# Designing a minibinder against methylated-DNA--[protein]-cysteine S-methyltransferase

The target is methylated-DNA--[protein]-cysteine S-methyltransferase from a Deltaproteobacteria bacterium.

Target sequence: MGFLKKIETAVIPSPLGNIFIEAREGKLSRLRIDVEMEPIAPPKGVLEKAAGELNLYFARRLSRFSVPTTIPEAASEFQIKVWEAMRAIPYGETRTYGELAKMLETSPRAVGGACRRNPIPILTPCHRVVGKNGLGGFSGQWETGVALYQKEELLKLEAATGFVA

Starting binder sequence: MSKEEREKEIKSAEIMIARTARIMRKYIRRMRERRKEGKPPSPDDVEWFITAAKAYGTYFDRYLELLAQQ

The predicted pose of the binder on its target:
Amino acid sequence: MGFLKKIETAVIPSPLGNIFIEAREGKLSRLRIDVEMEPIAPPKGVLEKAAGELNLYFARRLSRFSVPTTIPEAASEFQIKVWEAMRAIPYGETRTYGELAKMLETSPRAVGGACRRNPIPILTPCHRVVGKNGLGGFSGQWETGVALYQKEELLKLEAATGFVA
Amino acid sequence: MSKEEREKEIKSAEIMIARTARIMRKYIRRMRERRKEGKPPSPDDVEWFITAAKAYGTYFDRYLELLAQQ
Repeated sequence: MGFLKKIETAVIPSPLGNIFIEAREGKLSRLRIDVEMEPIAPPKGVLEKAAGELNLYFARRLSRFSVPTTIPEAASEFQIKVWEAMRAIPYGETRTYGELAKMLETSPRAVGGACRRNPIPILTPCHRVVGKNGLGGFSGQWETGVALYQKEELLKLEAATGFVA
Repeated sequence: MSKEEREKEIKSAEIMIARTARIMRKYIRRMRERRKEGKPPSPDDVEWFITAAKAYGTYFDRYLELLAQQ
């Protein structure tokens, strides 16, 4: 048993409410939108970079994140493949669950399950994966790592004209 | 972008400007209180002020950009 791994956390304000961010071993590991937590300590190290890029993203001045991320130890190979496929979807574009399912040789339901388990929304853009006839499936929430209204706002942000890199 | 969408984004930027400014004021006040006690500023308080100031600048730039589009 070695030393405990260093975990850092921060909460930052955003147009979608306070955002919780977590880093493990210098890599962003978790993000949650619209938390009831208040800022406790300043973001440091990789969390400072993540906060800066999130602010640029919400100000529509960033379309591609460069902050390093890590994958949960318990993640399946399938989940990893889905999250990687989501990261390949360009800013301002969407793909359907069916399109990703075809590419990954699986079912749309399996893709939706992996999207729901996304640990780092926004940076791993589960909001860019949509249903054939709308933003999500039956409930919306089980098909994405964010609430339906958050998905709508993120897609509106990315769809608006006037982006300046 | 429609006139309605631009107005919503202007208001969102104004809200974020106000929120980040409030954080900056909080940490200046904390540094002031420490100075009254003869203490140097806390490194964490300085870093929070800097973090908030960068965010303020980001949203202020967006705000000016939106105003220029009117």

Every structure and every effect on binding described here comes from computation, not experiment.

## 1. Arg62 to Phe

The binder's Arg62, on helix 2, lies against the target's Ala59 and Arg60. Choose one label for Arg62 to Phe: beneficial, detrimental, or neutral.

Prediction: Beneficial, by a wide margin. Phe62 keeps both contacts without placing a positive charge beside the target's Arg60. Relieving that repulsion probably helps, and aromatic rings sit well against arginine. This becomes the running best.

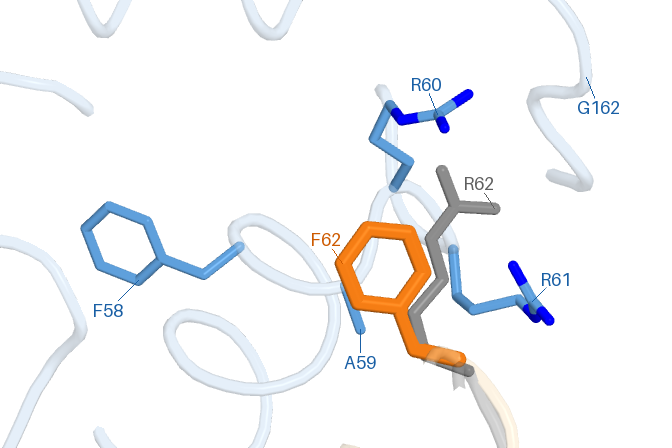
Arg62 to Phe near the target's Ala59, Arg60 and Arg61, with the old side chain gray, the new one orange and target residues blue. In every panel, a dashed line is a polar contact in that particular model; the text follows the consensus of the predictions, so the two can differ.

## 2. Phe62 to Met

The binder's Phe62 rests on the target's Ala59 and Arg60. Does predicted binding get worse or better with Phe62 to Met?

Prediction: Worse, most likely. Met62 still meets the target's Ala59 but loses Arg60, suggesting that a slim chain covers this loop less well than a ring. Phe62 stays.

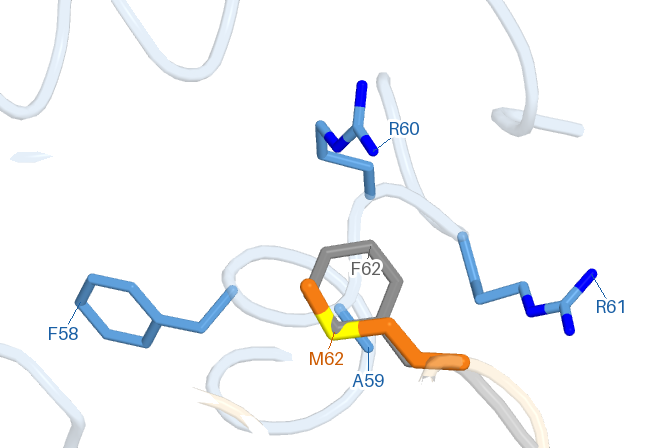
Phe62 to Met beside the target's Ala59 and Arg60.

## 3. Glu5 to Gln

The binder's Glu5, on helix 1, has no lasting contact with the target. Would Glu5 to Gln help or hurt the modelled interaction?

Prediction: Neither, really. Gln5 only grazes the target's Lys156, so this position seems too peripheral for its charge to matter. The running best is unchanged.

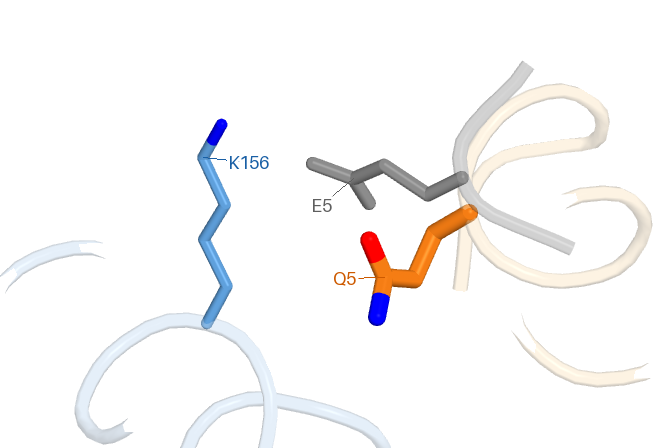
Glu5 to Gln with the target's Lys156.

## 4. Phe62 to Leu

Return to the binder's Phe62 and its contacts with the target's Ala59 and Arg60. True or false: compared with the running best, Phe62 to Leu changes predicted binding very little.

Prediction: False; binding deteriorates. Like methionine, leucine keeps the target's Ala59 and loses Arg60, and new contacts along binder helix 1 do not compensate. Being hydrophobic is apparently not enough here, and Phe62 stays.

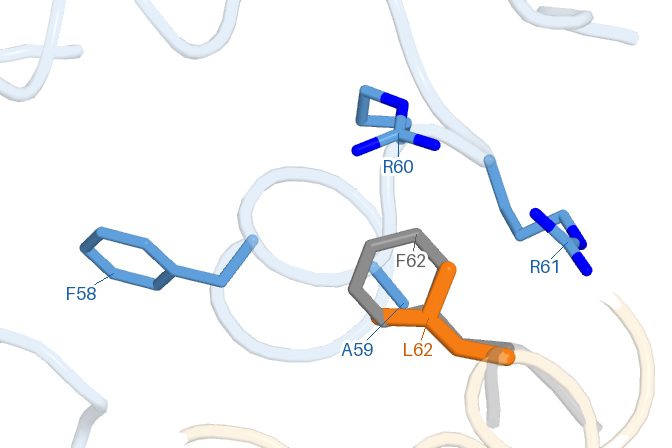
Phe62 to Leu near the target's Ala59 and Arg60.

## 5. Arg19 to His and Thr58 to Asp

On binder helix 1, Arg19 touches the target's Pro13 and hydrogen-bonds to its Asn18. On helix 2, Thr58 meets the target's Asn55 and Leu56. Do Arg19 to His and Thr58 to Asp strengthen or weaken the modelled complex?

Prediction: They weaken it greatly, and the binder can no longer be placed reliably. Histidine may lack the reach, or aspartate may put a costly charge against the target's Leu56; this design cannot separate the two. Both are dropped.

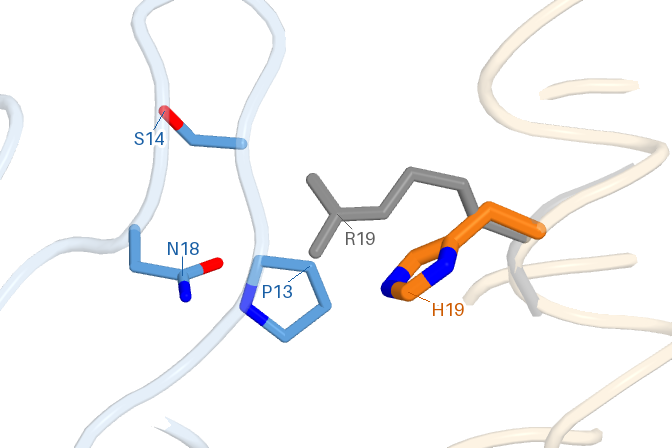
Arg19 to His, overlaid on the earlier design's pose, with the target's Pro13, Ser14 and Asn18.

## 6. Glu9 to Phe and Arg19 to Lys

The binder's Glu9, on helix 1, forms a salt bridge with the target's Arg60, while its Arg19 meets the target's Pro13 and Asn18. Is the pair Glu9 to Phe and Arg19 to Lys beneficial, detrimental, or neutral?

Prediction: Beneficial. Phe9 trades the salt bridge for contact with the target's Arg60, Leu157 and Ala160, while Lys19 just brushes the target's Ser14. Covering nonpolar surface is a plausible explanation, though neither mutation is tested alone. Both enter the running best.

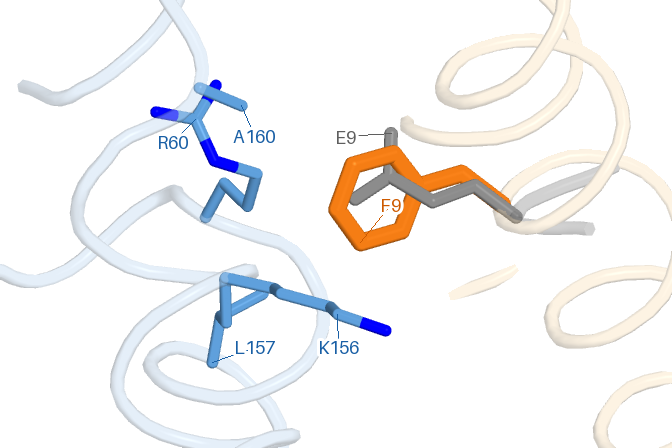
Glu9 to Phe among the target's Arg60, Leu157 and Ala160.

## 7. Ala55 to Val

The binder's Ala55, on helix 2, makes only glancing contact with the target's Asn55. Can you tell me whether predicted binding gets worse or better with Ala55 to Val?

Prediction: Much worse, most likely. The binder shifts, and Val55 meets the target's Val11, Phe20 and Met37. The binder's Phe9, Glu47 and Thr51 lose their contacts with the target's Arg60, Lys44 and Pro43, respectively. The original arrangement probably has no room for a branched side chain, so Ala55 stays.

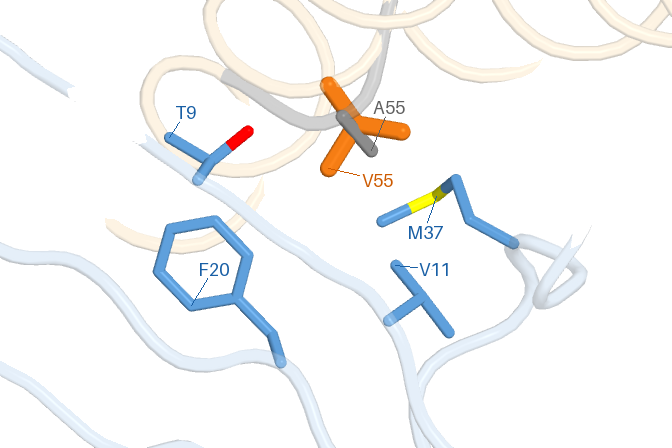
Ala55 to Val, with the old binder overlaid on the new pose, near the target's Val11, Phe20 and Met37.

## 8. Met16 to Val, Trp48 to Leu, Thr58 to Asn and Asp61 to Tyr

On binder helix 1, Met16 covers the target's Pro13, Ser14 and Pro15. On helix 2, Trp48 lies along the target's Pro39, Ala41, Pro42 and Pro43, Thr58 meets its Asn55 and Leu56, and Asp61 skims its Arg61. Would Met16 to Val, Trp48 to Leu, Thr58 to Asn and Asp61 to Tyr together help or hurt the modelled interaction?

Prediction: Hurt, severely, leaving no dependable placement. Shrinking the side chains that cover the proline-rich loops is a likely cause, but no single mutation can be blamed. None is kept.

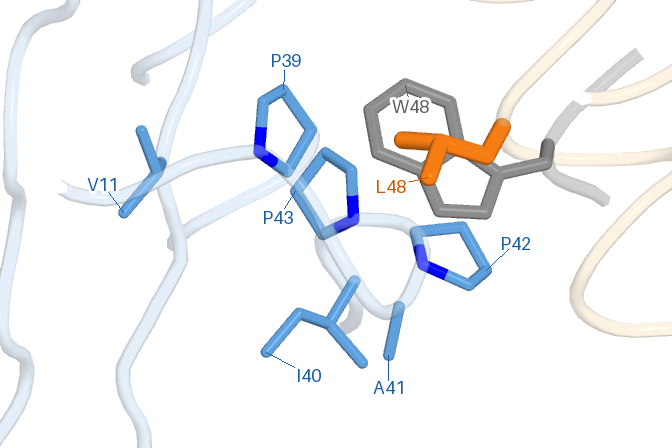
Trp48 to Leu beside the target's Pro39, Ala41, Pro42 and Pro43.

## 9. Lys19 to Phe

The binder's Lys19 lightly touches the target's Ser14. True or false: compared with the running best, Lys19 to Phe changes predicted binding very little.

Prediction: False; binding deteriorates sharply. Phe19 reaches the target's Pro13, while the binder's Glu47 loses the target's Lys44. These contacts do not explain so large a drop, though the site may prefer a flexible, polar-tipped chain. Lys19 stays.

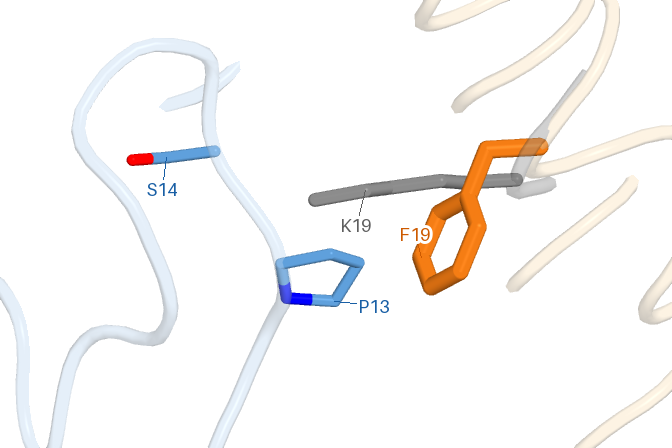
Lys19 to Phe with the target's Pro13 and Ser14.

## 10. Lys8 to Glu

The binder's Lys8, on helix 1, forms a salt bridge with the target's Glu153 but also lies near its positively charged Lys156. Does Lys8 to Glu strengthen or weaken the modelled complex?

Prediction: It does neither. Glu8 pairs with the target's Lys156 instead. With both charges on offer, swapping partners seems an even trade. The running best keeps Lys8.

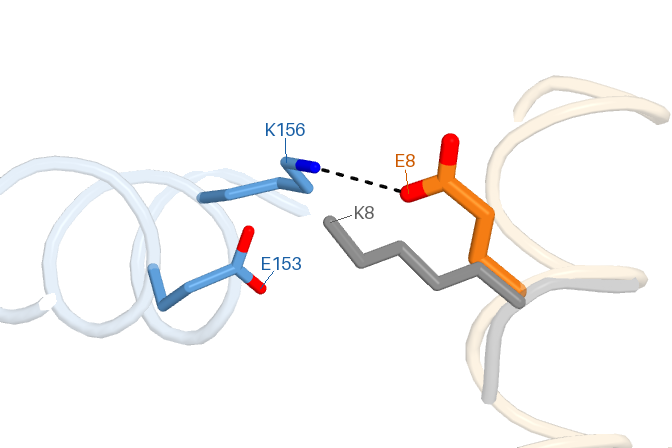
Lys8 to Glu near the target's Glu153 and Lys156.

## 11. Thr51 to Gln

The binder's Thr51, on helix 2, sits against the target's Pro43. Choose one label for Thr51 to Gln: beneficial, detrimental, or neutral.

Prediction: Beneficial. Gln51 retains that contact, hydrogen-bonds to the backbone of the target's Pro43 and reaches its Glu48. Elsewhere, the binder's Asp61 gains a salt bridge with the target's Arg61, and the binder's Lys54 loses one with the target's Glu48. The longer reach and neutral amide probably account for the gain, and Gln51 joins the running best.

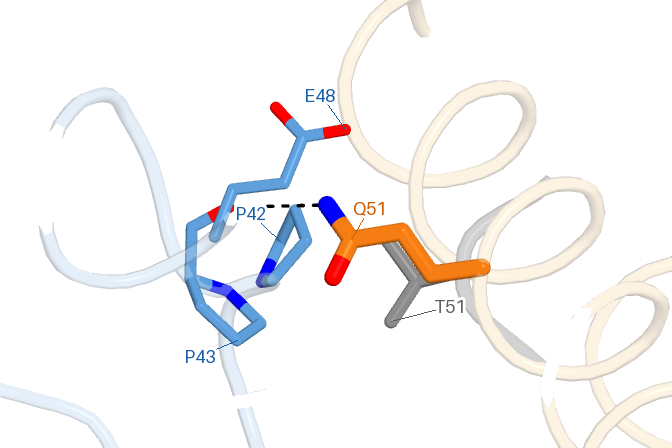
Thr51 to Gln beside the target's Pro42, Pro43 and Glu48.

## 12. Glu5 to Gln, Lys8 to Phe, Ser12 to Val and Thr58 to Ile

On binder helix 1, Glu5 now grazes the target's Ala160, Lys8 pairs with its Glu153, and Ser12 brushes its Pro15. On helix 2, Thr58 touches the target's Leu56. Does predicted binding get worse or better with Glu5 to Gln, Lys8 to Phe, Ser12 to Val and Thr58 to Ile?

Prediction: Better, most likely. Phe8 spreads across the target's Glu153, Lys156 and Leu157, Val12 settles against its Pro15, and Ile58 covers its Asn55 and Leu56. Gln5 remains marginal. The binder's Lys19 also gains contact with the target's Pro13 and a hydrogen bond to the backbone of its Ser14. Fuller nonpolar coverage probably helps, but the credit cannot be divided. All four are carried forward.

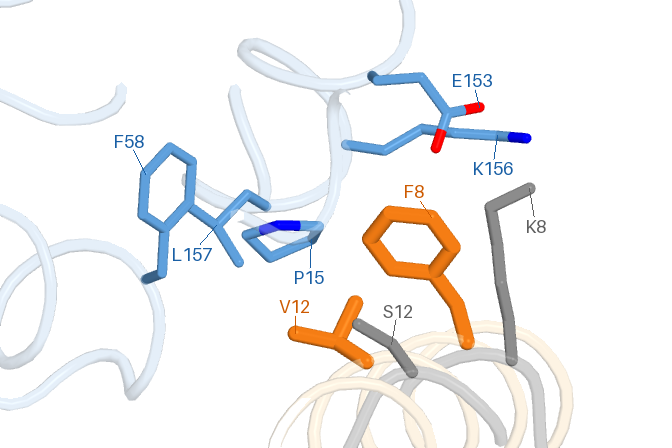
Lys8 to Phe and Ser12 to Val with the target's Pro15, Glu153, Lys156 and Leu157.

## 13. Val12 to Ile

The binder's Val12 rests against the target's Pro15. Would Val12 to Ile help or hurt the modelled interaction?

Prediction: Neither, really. Ile12 meets the same proline, and its extra carbon apparently finds nothing more to cover. Val12 stays.

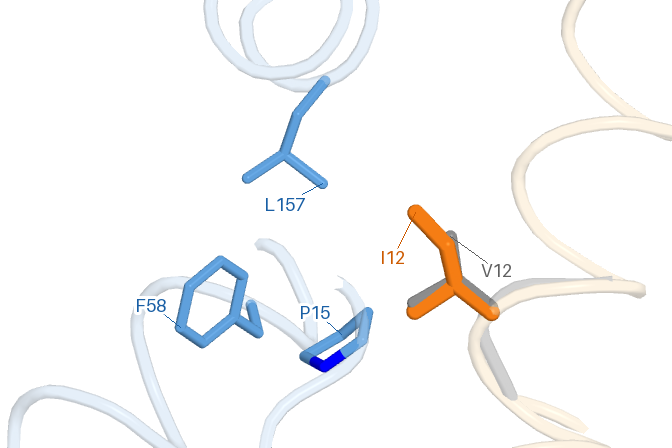
Val12 to Ile near the target's Pro15, Phe58 and Leu157.

## 14. Phe8 to Tyr, Phe9 to Trp, Gln51 to Glu and Phe62 to Arg

The binder's Phe8 covers the target's Glu153, Lys156 and Leu157, and Phe9 its Arg60 and Leu157. The binder's Gln51 meets the target's Pro43 and Glu48, and Phe62 spans its Ala59 to Arg61. True or false: together, Phe8 to Tyr, Phe9 to Trp, Gln51 to Glu and Phe62 to Arg change predicted binding very little.

Prediction: False; binding deteriorates greatly. Tyr8 hydrogen-bonds to the target's Glu153 but loses Leu157, while Trp9 adds the target's Lys156. Glu51 loses the backbone hydrogen bond and sits near the target's Glu48, and Arg62 again neighbours the target's Arg60. These like-charge pairings are the main suspects, and design 1 supports that reading for Arg62. The set is discarded.

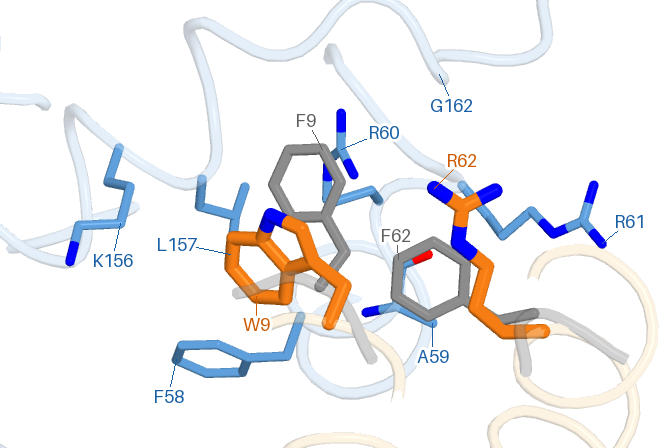
Phe62 to Arg and Phe9 to Trp with the target's Ala59, Arg60, Lys156 and Leu157.

## 15. Glu47 to Lys

The binder's Glu47, on helix 2, touches the target's Pro42 and lies near its negatively charged Glu48. Does Glu47 to Lys strengthen or weaken the modelled complex?

Prediction: It does neither. Lys47 keeps the proline contact and forms a salt bridge with the target's Glu48, but it also lies against the target's Lys44, which may offset the benefit. Glu47 stays.

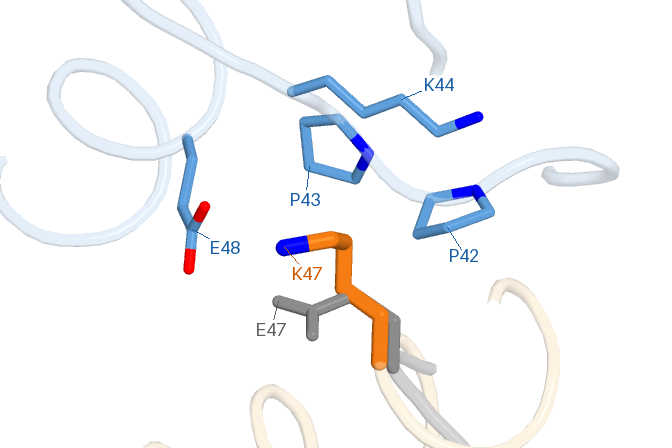
Glu47 to Lys among the target's Pro42, Lys44 and Glu48.

## 16. Phe9 to Met

The binder's Phe9 lies against the target's Arg60 and Leu157. Is Phe9 to Met beneficial, detrimental, or neutral?

Prediction: Neutral. Met9 keeps both contacts, and the binder's Gln5 picks up hydrogen bonds to the target's backbone. Unlike binder position 62, this site seems to need no ring. The running best retains Phe9.

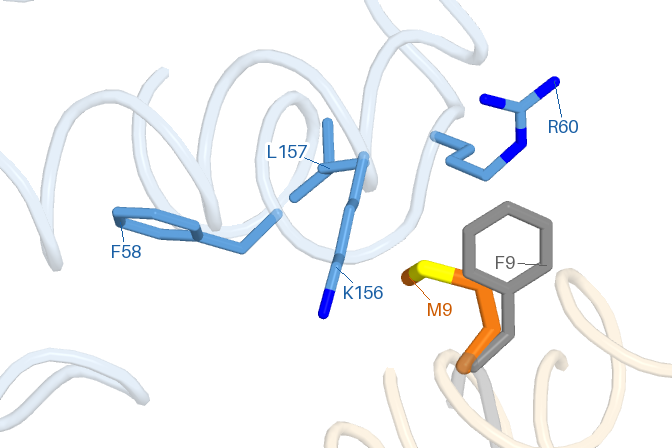
Phe9 to Met with the target's Arg60 and Leu157.

## 17. Tyr59 to Ile

The binder's Tyr59, on helix 2, contacts the target's Asn55, Phe58 and Ala59, and hydrogen-bonds to both the side chain and backbone of that asparagine. Does predicted binding get worse or better with Tyr59 to Ile?

Prediction: Far worse, most likely, with no trustworthy placement of the binder. Isoleucine offers neither the ring nor the hydroxyl, so tyrosine probably serves as an anchor. Tyr59 stays.

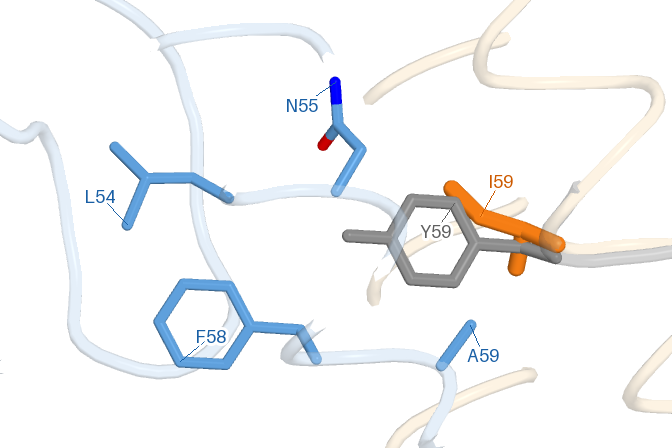
Tyr59 to Ile, overlaid on the earlier design's pose, with the target's Asn55, Phe58 and Ala59.

## What this target wants from a binder

The best overall is design 12, which is predicted to bind far better than the start. It carries Gln5, Phe8, Phe9, Val12, Lys19, Gln51, Ile58 and Phe62.

Final binder sequence: MSKEQREFFIKVAEIMIAKTARIMRKYIRRMRERRKEGKPPSPDDVEWFIQAAKAYGIYFDFYLELLAQQ

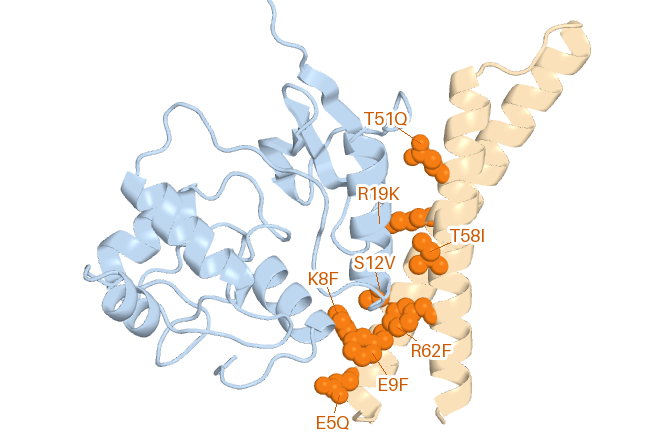
The whole final complex, with the target pale blue, the binder pale orange and side chains that differ from the start as orange spheres.

On binder helix 2, the predictions favor Phe62 over the target's Ala59 to Arg61, Tyr59 at its Asn55, a neutral Gln51 reaching its Pro43 backbone, and a small Ala55. Each has support from a single mutation. Trp48 along the target's Pro39 to Pro43 loop and Ile58 against its Leu56 also look useful, though they change only in combinations.

On binder helix 1, the predictions favor nonpolar coverage: Phe8 and either Phe9 or Met9 around the target's Leu157, Val12 or Ile12 at its Pro15, and Met16 across its Pro13 to Pro15. The evidence for positions 8 and 16 comes only from combined mutations. Binder position 19 does better with lysine than with phenylalanine.

The predictions argue against enlarging the binder's Ala55, removing the rings at its positions 59 and 62, placing arginine beside the target's Arg60 and, less certainly, putting acids at binder positions 51 and 58. Reversing charges at binder positions 8 and 47, where the target offers both signs, brings no expected gain.